# Mutating a minibinder against the phosphatase KdsC

A methionine reaches out from a helix of KdsC, offering a flexible, greasy side chain on a surface dotted with lysines. This is the site addressed by a 68-residue, three-helix minibinder against the 3-deoxy-D-manno-octulosonate 8-phosphate phosphatase of Paenibacillus.

Target sequence: MFIEKASKIKLVLMDVDGTLTDGMIIMDSNGNESKHFNVKDGMGITIAHKAGMATGIISARNSDIVIRRAAELNISYVKQGINCKKNVLFEIIHEAGFKLEEVAYIGDDINDISVSREVGLSFAVLDASEELKGVVDYVLTKNGGKGAVREAIEFILKNKL

Starting binder: MTAREAAERLYRFMLREARERGMSAFYIRAVEEYREWLKSSGVSAEEIERNYDAEVRYADARGARRRQ

Computed backbone of the complex, before any changes:
């Protein structure tokens, strides 16, 4: 079941706010914004690449911070400022030559439902909305920004032959 | 310690943890590739040591949780 699905995965797509982060908006009195990423997720993404998987980000927001982090981790697909994650999913797989069954998705909220229904293997972080949890294949045991992405990657790799 | 030595230490820890957790041969090969990348990537020994410390803390938390 999960072994069959995990064995096909070649691309891991993920949300940013609430998935790679805990969802907090962090601003100071000077208008500077920051985001808190987890080292364990970064190591997980690097391990995914060394295992021959590609990674990507789909985010409704636009943030230079995300561009910098994605570059640091060599994330292949970075799609920001979108209003329909499902359409962007189809753009990525068409450009890159992936099938839907070869894609995993990790999300946290209602706007992740449409993409989660399409991919071969879907995950929700532990503190995701109940609506998303009811749709995905697997609910992770870690919260967004607390190693959930690392956990999903390890789940995939553990279940590959 | 050198970056090469730090990479080997991290690798040995991750391999031991992977075996205890029943991770696949596929995962173990990915960890081996990560080790080789660290040796050639220009990543500092200090950064590799910080990653090692994080991995140790993560493993300790799992051990404490399993007893409960």

Every structure here, and every effect on binding, comes from computational prediction rather than measurement.

At the start, the binder's Met14, Tyr34, Asn51 and Glu55 surround the target's Met43. Its second helix lies along the target's Ile47, Lys50 and Ala51, and the preceding loop meets the target's Leu157 and Lys158. Each variant mutates the binder and is compared with the reference, the best design so far.

## Phenylalanine 26 to leucine, glutamate 33 to lysine, alanine 54 to serine

Phe26 rests against the target's Ala51, Leu157, Lys160 and Leu161, and Glu33 against its Lys50. Ala54 has no steady partner. The variant is predicted to bind more weakly, and the model cannot place it reliably, leaving no contacts to explain why.

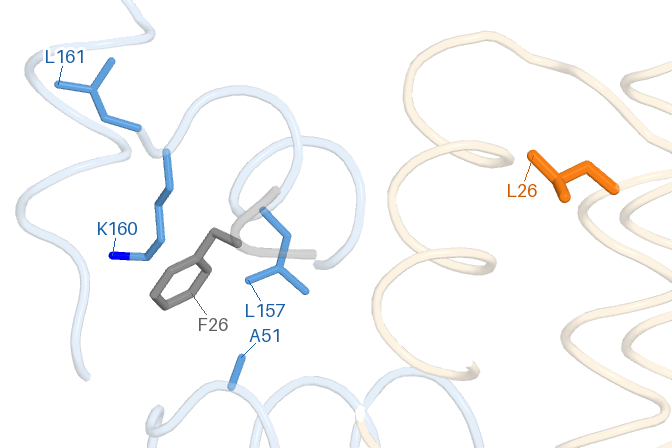
Phenylalanine 26 to leucine, overlaid on the reference pose near Ala51, Leu157, Lys160 and Leu161, with the old side chain gray, the new one orange and target residues blue. Here and below, any dashes link polar atoms that lie close in one sampled model; the discussion ignores those that don't recur across predictions.

## Arginine 21 to glutamine, asparagine 51 to aspartate

Arg21 forms a salt bridge with the target's Glu154 and a backbone hydrogen bond with its Lys158, while Asn51 touches its Met43. The predicted effect is negative, with no dependable pose. Glutamine cannot keep the salt bridge and aspartate brings charge beside a hydrophobic residue, so either could be responsible.

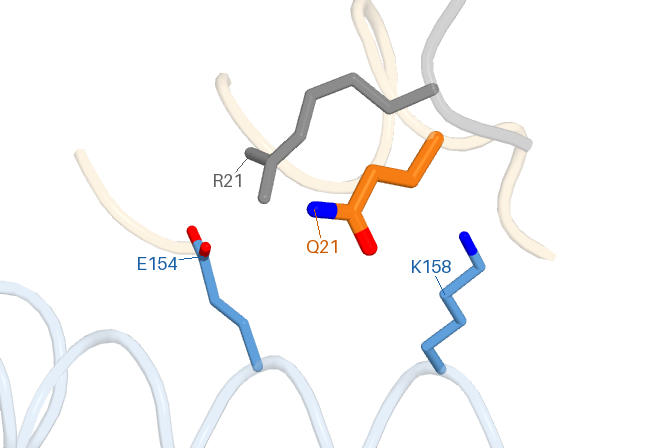
Arginine 21 to glutamine, overlaid on the reference pose by the target's Glu154 and Lys158.

## Arginine 21 to asparagine, phenylalanine 26 to valine, valine 31 to leucine

Arg21 pairs with the target's Glu154, Phe26 covers the patch around its Ala51, and Val31 grazes its Ile47. Together these mutations are computed to be unfavorable. The binding mode is uncertain, but shortening both Arg21 and Phe26 may leave this end of the interface poorly held.

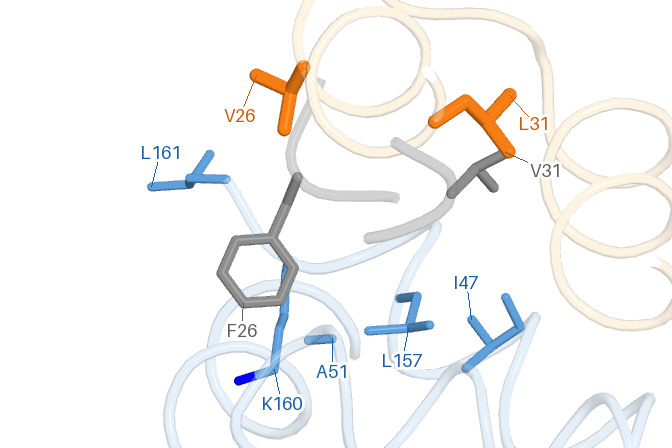
Phenylalanine 26 to valine and valine 31 to leucine, overlaid on the reference pose near the target's Ile47, Ala51 and Leu157.

## Serine 24 to asparagine, phenylalanine 26 to methionine, tyrosine 58 to phenylalanine

Ser24 hydrogen bonds to the backbone of the target's Leu157, close to where Phe26 sits. Tyr58 leans on the target's Lys40 and Lys142. This combination is predicted to be deleterious, and no convincing complex emerges. One possibility is that asparagine fits the short hydrogen bond of serine poorly.

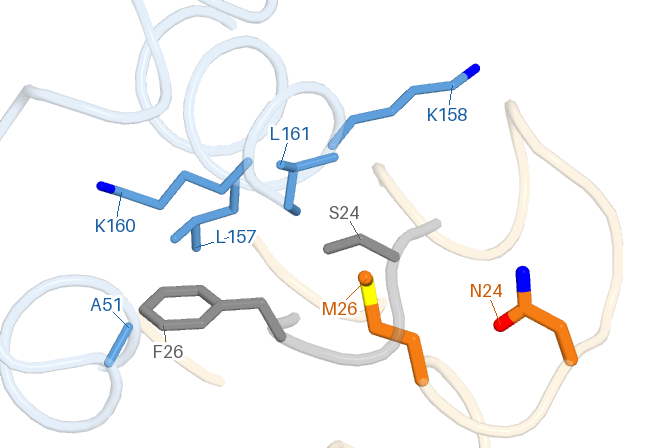
Phenylalanine 26 to methionine and serine 24 to asparagine, overlaid on the reference pose near the target's Leu157, Lys158 and Lys160.

## Tyrosine 27 to asparagine, tyrosine 34 to leucine

Tyr27 covers the target's Ile47 and Leu157, and Tyr34 spans its Met43, Thr46 and Ile47. Without these rings, the binder is predicted to bind more weakly. Its placement is unresolved, though smaller side chains would plausibly leave the hydrophobic center underpacked.

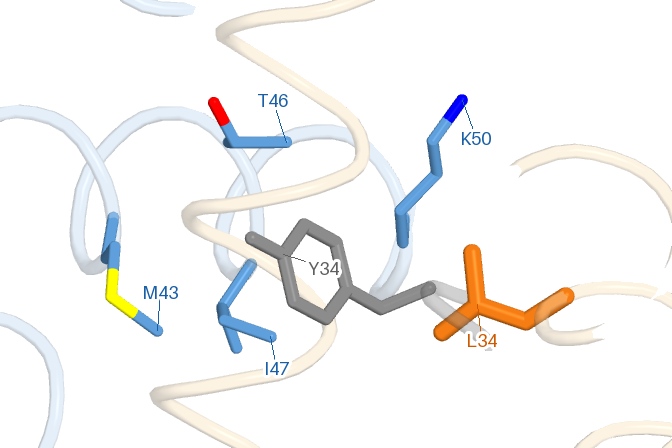
Tyrosine 34 to leucine, overlaid on the reference pose by the target's Met43, Thr46 and Ile47.

## Arginine 4 to glutamate, glutamate 33 to lysine

Arg4 makes no lasting contact with the target, while Glu33 lies against its Lys50. The predicted effect is strongly positive, and the variant becomes the reference.

Lys33 still rests on the target's Lys50, and Glu4 stays out of the interface. The binder's Met14 gains the target's Ile47, while Arg21 loses its backbone hydrogen bond and Tyr58 leaves the target's Lys142. These shifts hardly explain so large a gain. Glutamate near a helix's N-terminus often stabilizes it, which may help, but neither mutation is tested alone.

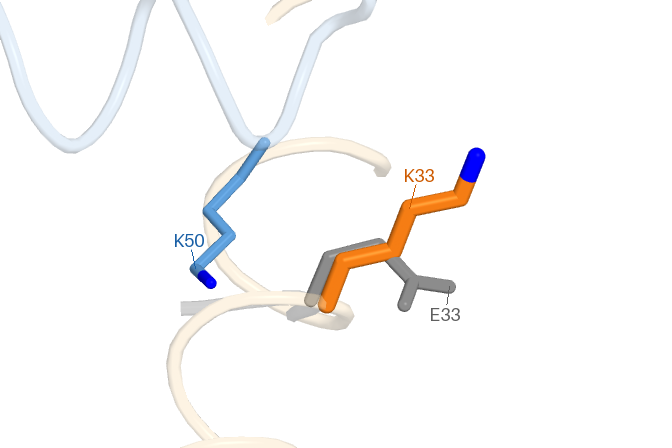
Glutamate 33 to lysine beside the target's Lys50.

## Phenylalanine 26 to leucine, glutamate 49 to glutamine, alanine 54 to serine

Phe26 now contacts the target's Ala51, Leu157 and Lys160. Glu49 has no steady partner, and Ala54 brushes the target's Val39. This variant is predicted to bind more tightly and takes over as the reference.

Leu26 keeps the target's Ala51 and Lys160, Ser54 lightly meets its Val39 and Lys40, and Gln49 remains unengaged. Arg21 recovers its backbone hydrogen bond, perhaps offsetting a new like-charge approach between the binder's Arg57 and the target's Lys40. All the mutations of the first variant are now present, joined by Glu4 and Gln49, so their predicted effect evidently depends on context.

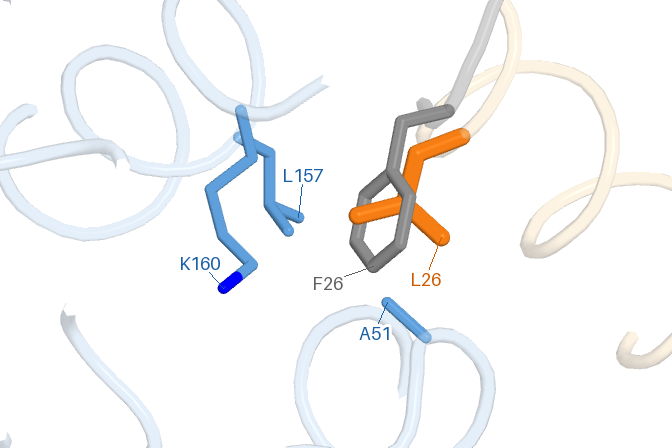
Phenylalanine 26 to leucine near the target's Ala51, Leu157 and Lys160.

## Arginine 21 to phenylalanine, tyrosine 27 to phenylalanine, lysine 33 to arginine

In the current reference, Arg21 and the Tyr27 hydroxyl both engage the target's Glu154, and Lys33 lies along its Lys50. The change is computed to be highly unfavorable.

Phe27 preserves the packing and Arg33 adds a hydrogen bond to the backbone of the target's Lys50, but Phe21 only skims its Lys158. Neither phenylalanine can hydrogen bond to Glu154, and stripping these partners from a carboxylate is the likely cost.

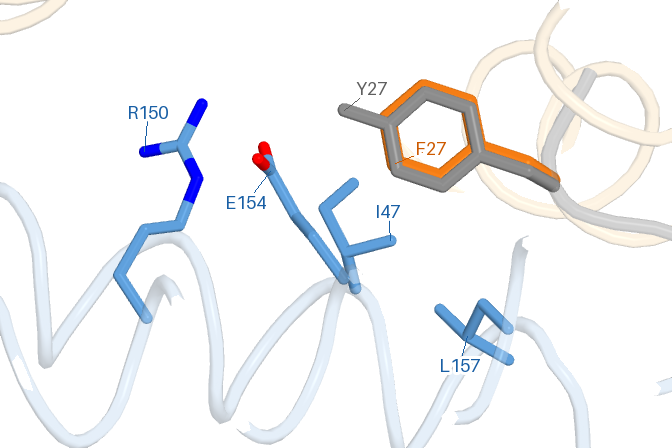
Tyrosine 27 to phenylalanine among the target's Ile47, Arg150, Glu154 and Leu157.

## Serine 24 to alanine, tyrosine 58 to phenylalanine

Ser24 bonds to the backbone of the target's Leu157. Tyr58 now lies against the target's Lys40, Arg150 and Glu154, hydrogen bonding to the last. Removing both hydroxyls is predicted to be deleterious.

Both new side chains still touch the target, but the hydrogen bonds are gone, which probably accounts for the decline. The binder's Arg65 also nears the target's similarly charged Lys142.

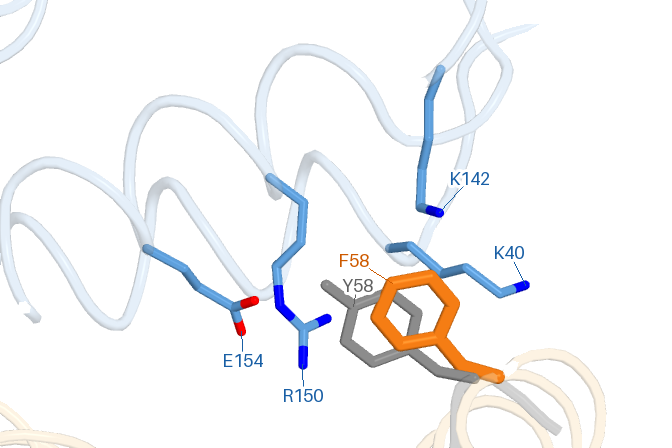
Tyrosine 58 to phenylalanine near the target's Lys40, Lys142, Arg150 and Glu154.

## Alanine 6 to leucine, tryptophan 37 to phenylalanine, serine 54 to alanine

Ala6 has no regular target contact, Trp37 rests on the target's Lys50, and Ser54 grazes its Val39 and Lys40. Here the predicted effect is negative.

Phe37 retains Lys50, Ala54 settles against Val39, and the binder's Arg57 moves away from Lys40. These contacts offer no clear explanation, although a smaller ring may cover the lysine less well.

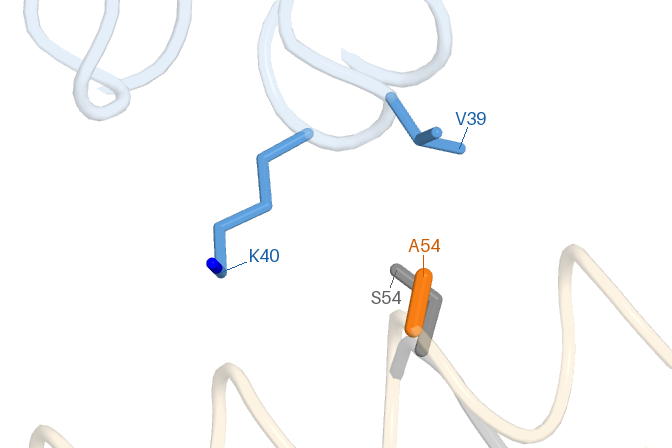
Serine 54 to alanine by the target's Val39 and Lys40.

## Valine 31 to leucine, serine 54 to lysine, glutamate 55 to phenylalanine

Val31 and Ser54 make glancing contacts, whereas Glu55 touches the target's Met43 and forms a salt bridge with its Arg150. The variant is predicted to bind much more weakly, without a trustworthy pose. Phenylalanine cannot pair with Arg150, and Lys54 could be repelled by the target's Lys40.

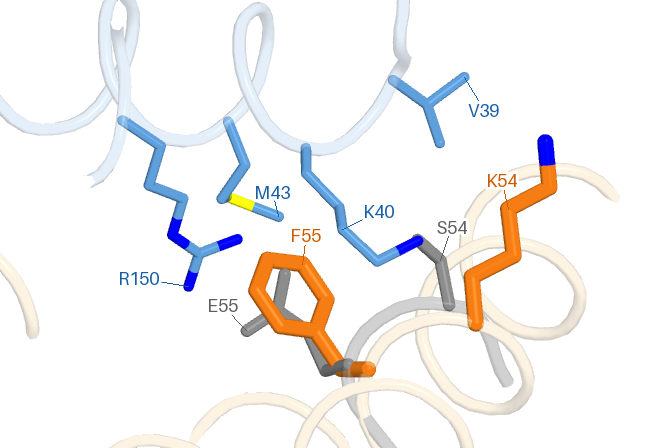
Glutamate 55 to phenylalanine and serine 54 to lysine, overlaid on the reference pose near the target's Lys40, Met43 and Arg150.

## Alanine 30 to asparagine, tyrosine 34 to phenylalanine

Ala30 sits against the target's Lys50 and Ala51, and Tyr34 against its Met43, Thr46 and Ile47. The pair is computed to be very unfavorable, and the model settles on no clear arrangement. Asparagine may crowd a spot suited to a methyl group, though the missing tyrosine hydroxyl could also matter.

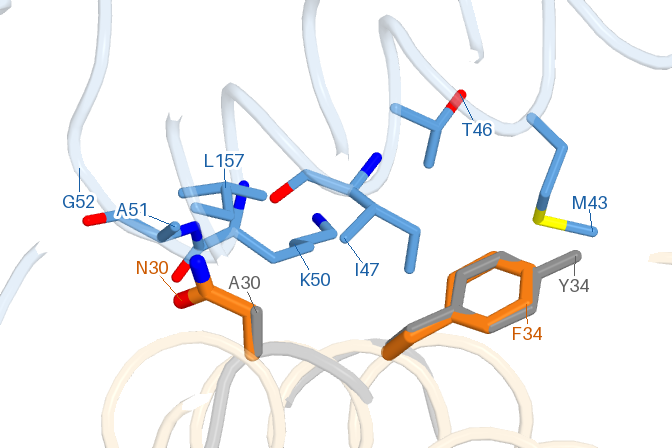
Tyrosine 34 to phenylalanine and alanine 30 to asparagine, overlaid on the reference pose along the target's Met43, Ile47, Lys50 and Ala51.

## Alanine 30 to proline, valine 31 to phenylalanine, serine 54 to threonine

Ala30 faces the target's Lys50 and Ala51, Val31 skims its Ile47, and Ser54 lies by its Val39. The predicted effect is sharply negative, with the docking left in doubt. Proline could distort the binder's second helix, and a bulky ring next door may compound the problem.

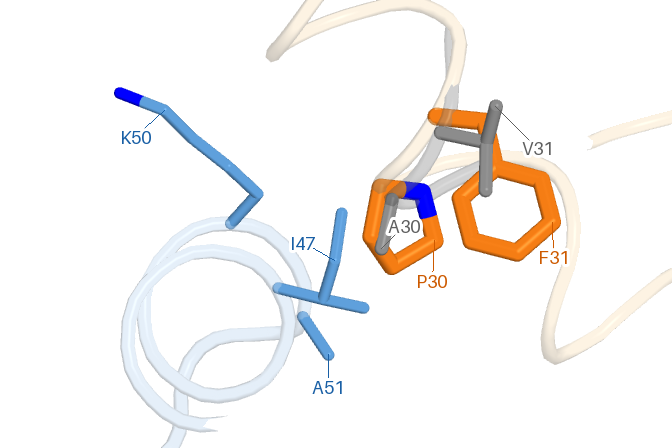
Alanine 30 to proline and valine 31 to phenylalanine, overlaid on the reference pose by the target's Ile47, Lys50 and Ala51.

## Arginine 21 to asparagine, glycine 22 to tyrosine

Arg21 links to the target's Glu154 and Lys158, while Gly22 in the loop just reaches Lys158. These mutations are predicted to be strongly deleterious.

Asn21 keeps the backbone hydrogen bond but loses the salt bridge, and Tyr22 adds little contact. The missing charge is a likely cause, though the turn may also need glycine's flexibility.

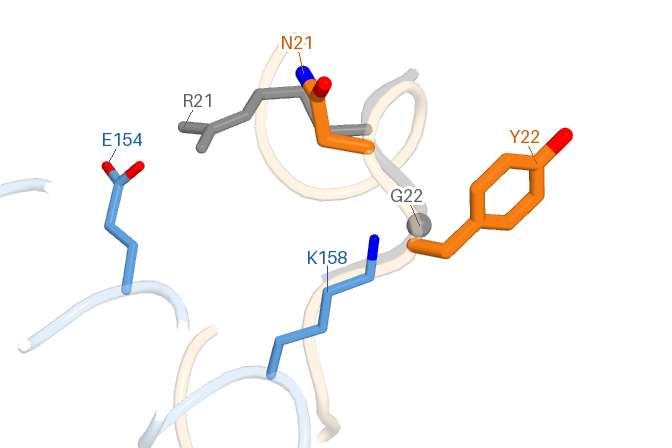
Arginine 21 to asparagine and glycine 22 to tyrosine near the target's Glu154 and Lys158.

## Serine 24 to alanine, tyrosine 27 to tryptophan, lysine 33 to methionine

Ser24 and Tyr27 hydrogen bond to the target's Leu157 backbone and Glu154 respectively, and Lys33 contacts its Lys50. The resulting binder is predicted to bind far more weakly and cannot be positioned with confidence. Losing both hydroxyls while forcing in a larger ring is a plausible reason.

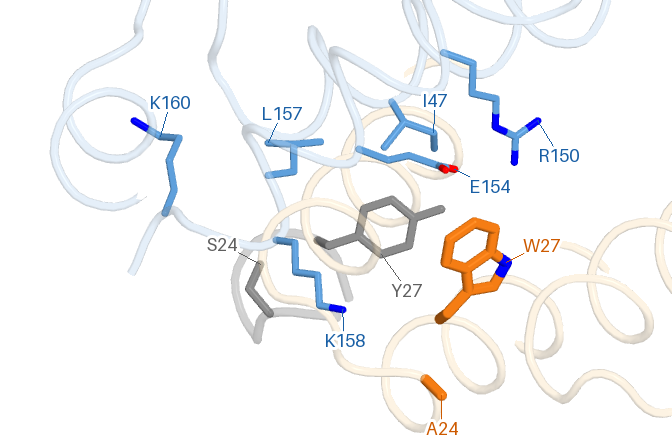
Tyrosine 27 to tryptophan and serine 24 to alanine, overlaid on the reference pose near the target's Ile47, Glu154 and Leu157.

## Methionine 14 to tryptophan, lysine 33 to glutamine

Met14 nestles against the target's Met43 and Ile47, with Lys33 on its Lys50. This substitution pair is computed to be markedly unfavorable.

Gln33 holds on to Lys50, which the binder's Tyr34 now touches too, but Trp14 reaches only Met43. The binder's Glu55 slips off the target's Met43, and Tyr58 stops packing against its Glu154, suggesting that the rigid indole pushes its neighbors aside.

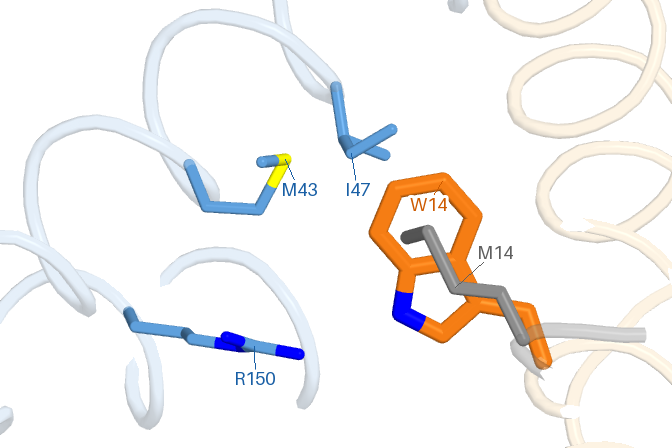
Methionine 14 to tryptophan beside the target's Met43, Ile47 and Arg150.

## The final design and what KdsC wants

The best design carries arginine 4 to glutamate, phenylalanine 26 to leucine, glutamate 33 to lysine, glutamate 49 to glutamine and alanine 54 to serine. It is predicted to bind much more tightly than the starting binder, with a confidently modelled interface.

Final binder: MTAEEAAERLYRFMLREARERGMSALYIRAVEKYREWLKSSGVSAEEIQRNYDSEVRYADARGARRRQ

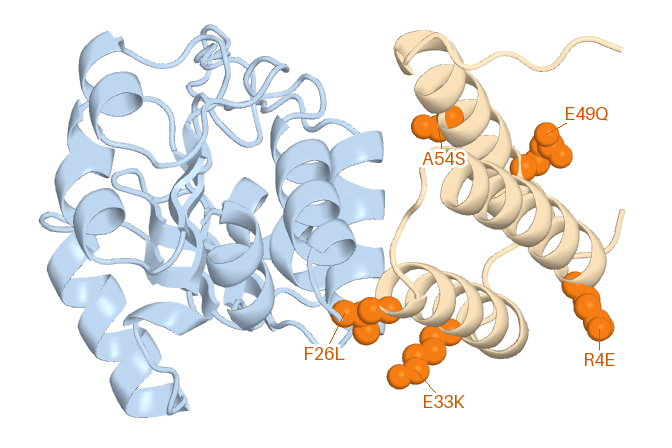
The final complex, with the target pale blue, the binder pale orange and side chains that differ from the start as orange spheres.

Because mutations always come in groups, individual preferences remain inferences. The predictions favor close hydrophobic cover for the target's Met43, Ile47 and Leu157, supplied by a flexible methionine at binder position 14 and tyrosines at 27 and 34. Around the target's Lys50 and Ala51, they favor a small Ala30 and a broad Trp37, with Leu26 and Lys33 accommodated alongside.

They also favor specific polar partners: the binder's Arg21 and the hydroxyls of Tyr27 and Tyr58 for the target's Glu154, Glu55 for its Arg150, and Ser24 for its Leu157 backbone. The changes to avoid, on these predictions, are trading those polar groups for hydrophobic ones, adding bulk at binder positions 14, 27, 30 or 31, and putting proline in the second helix.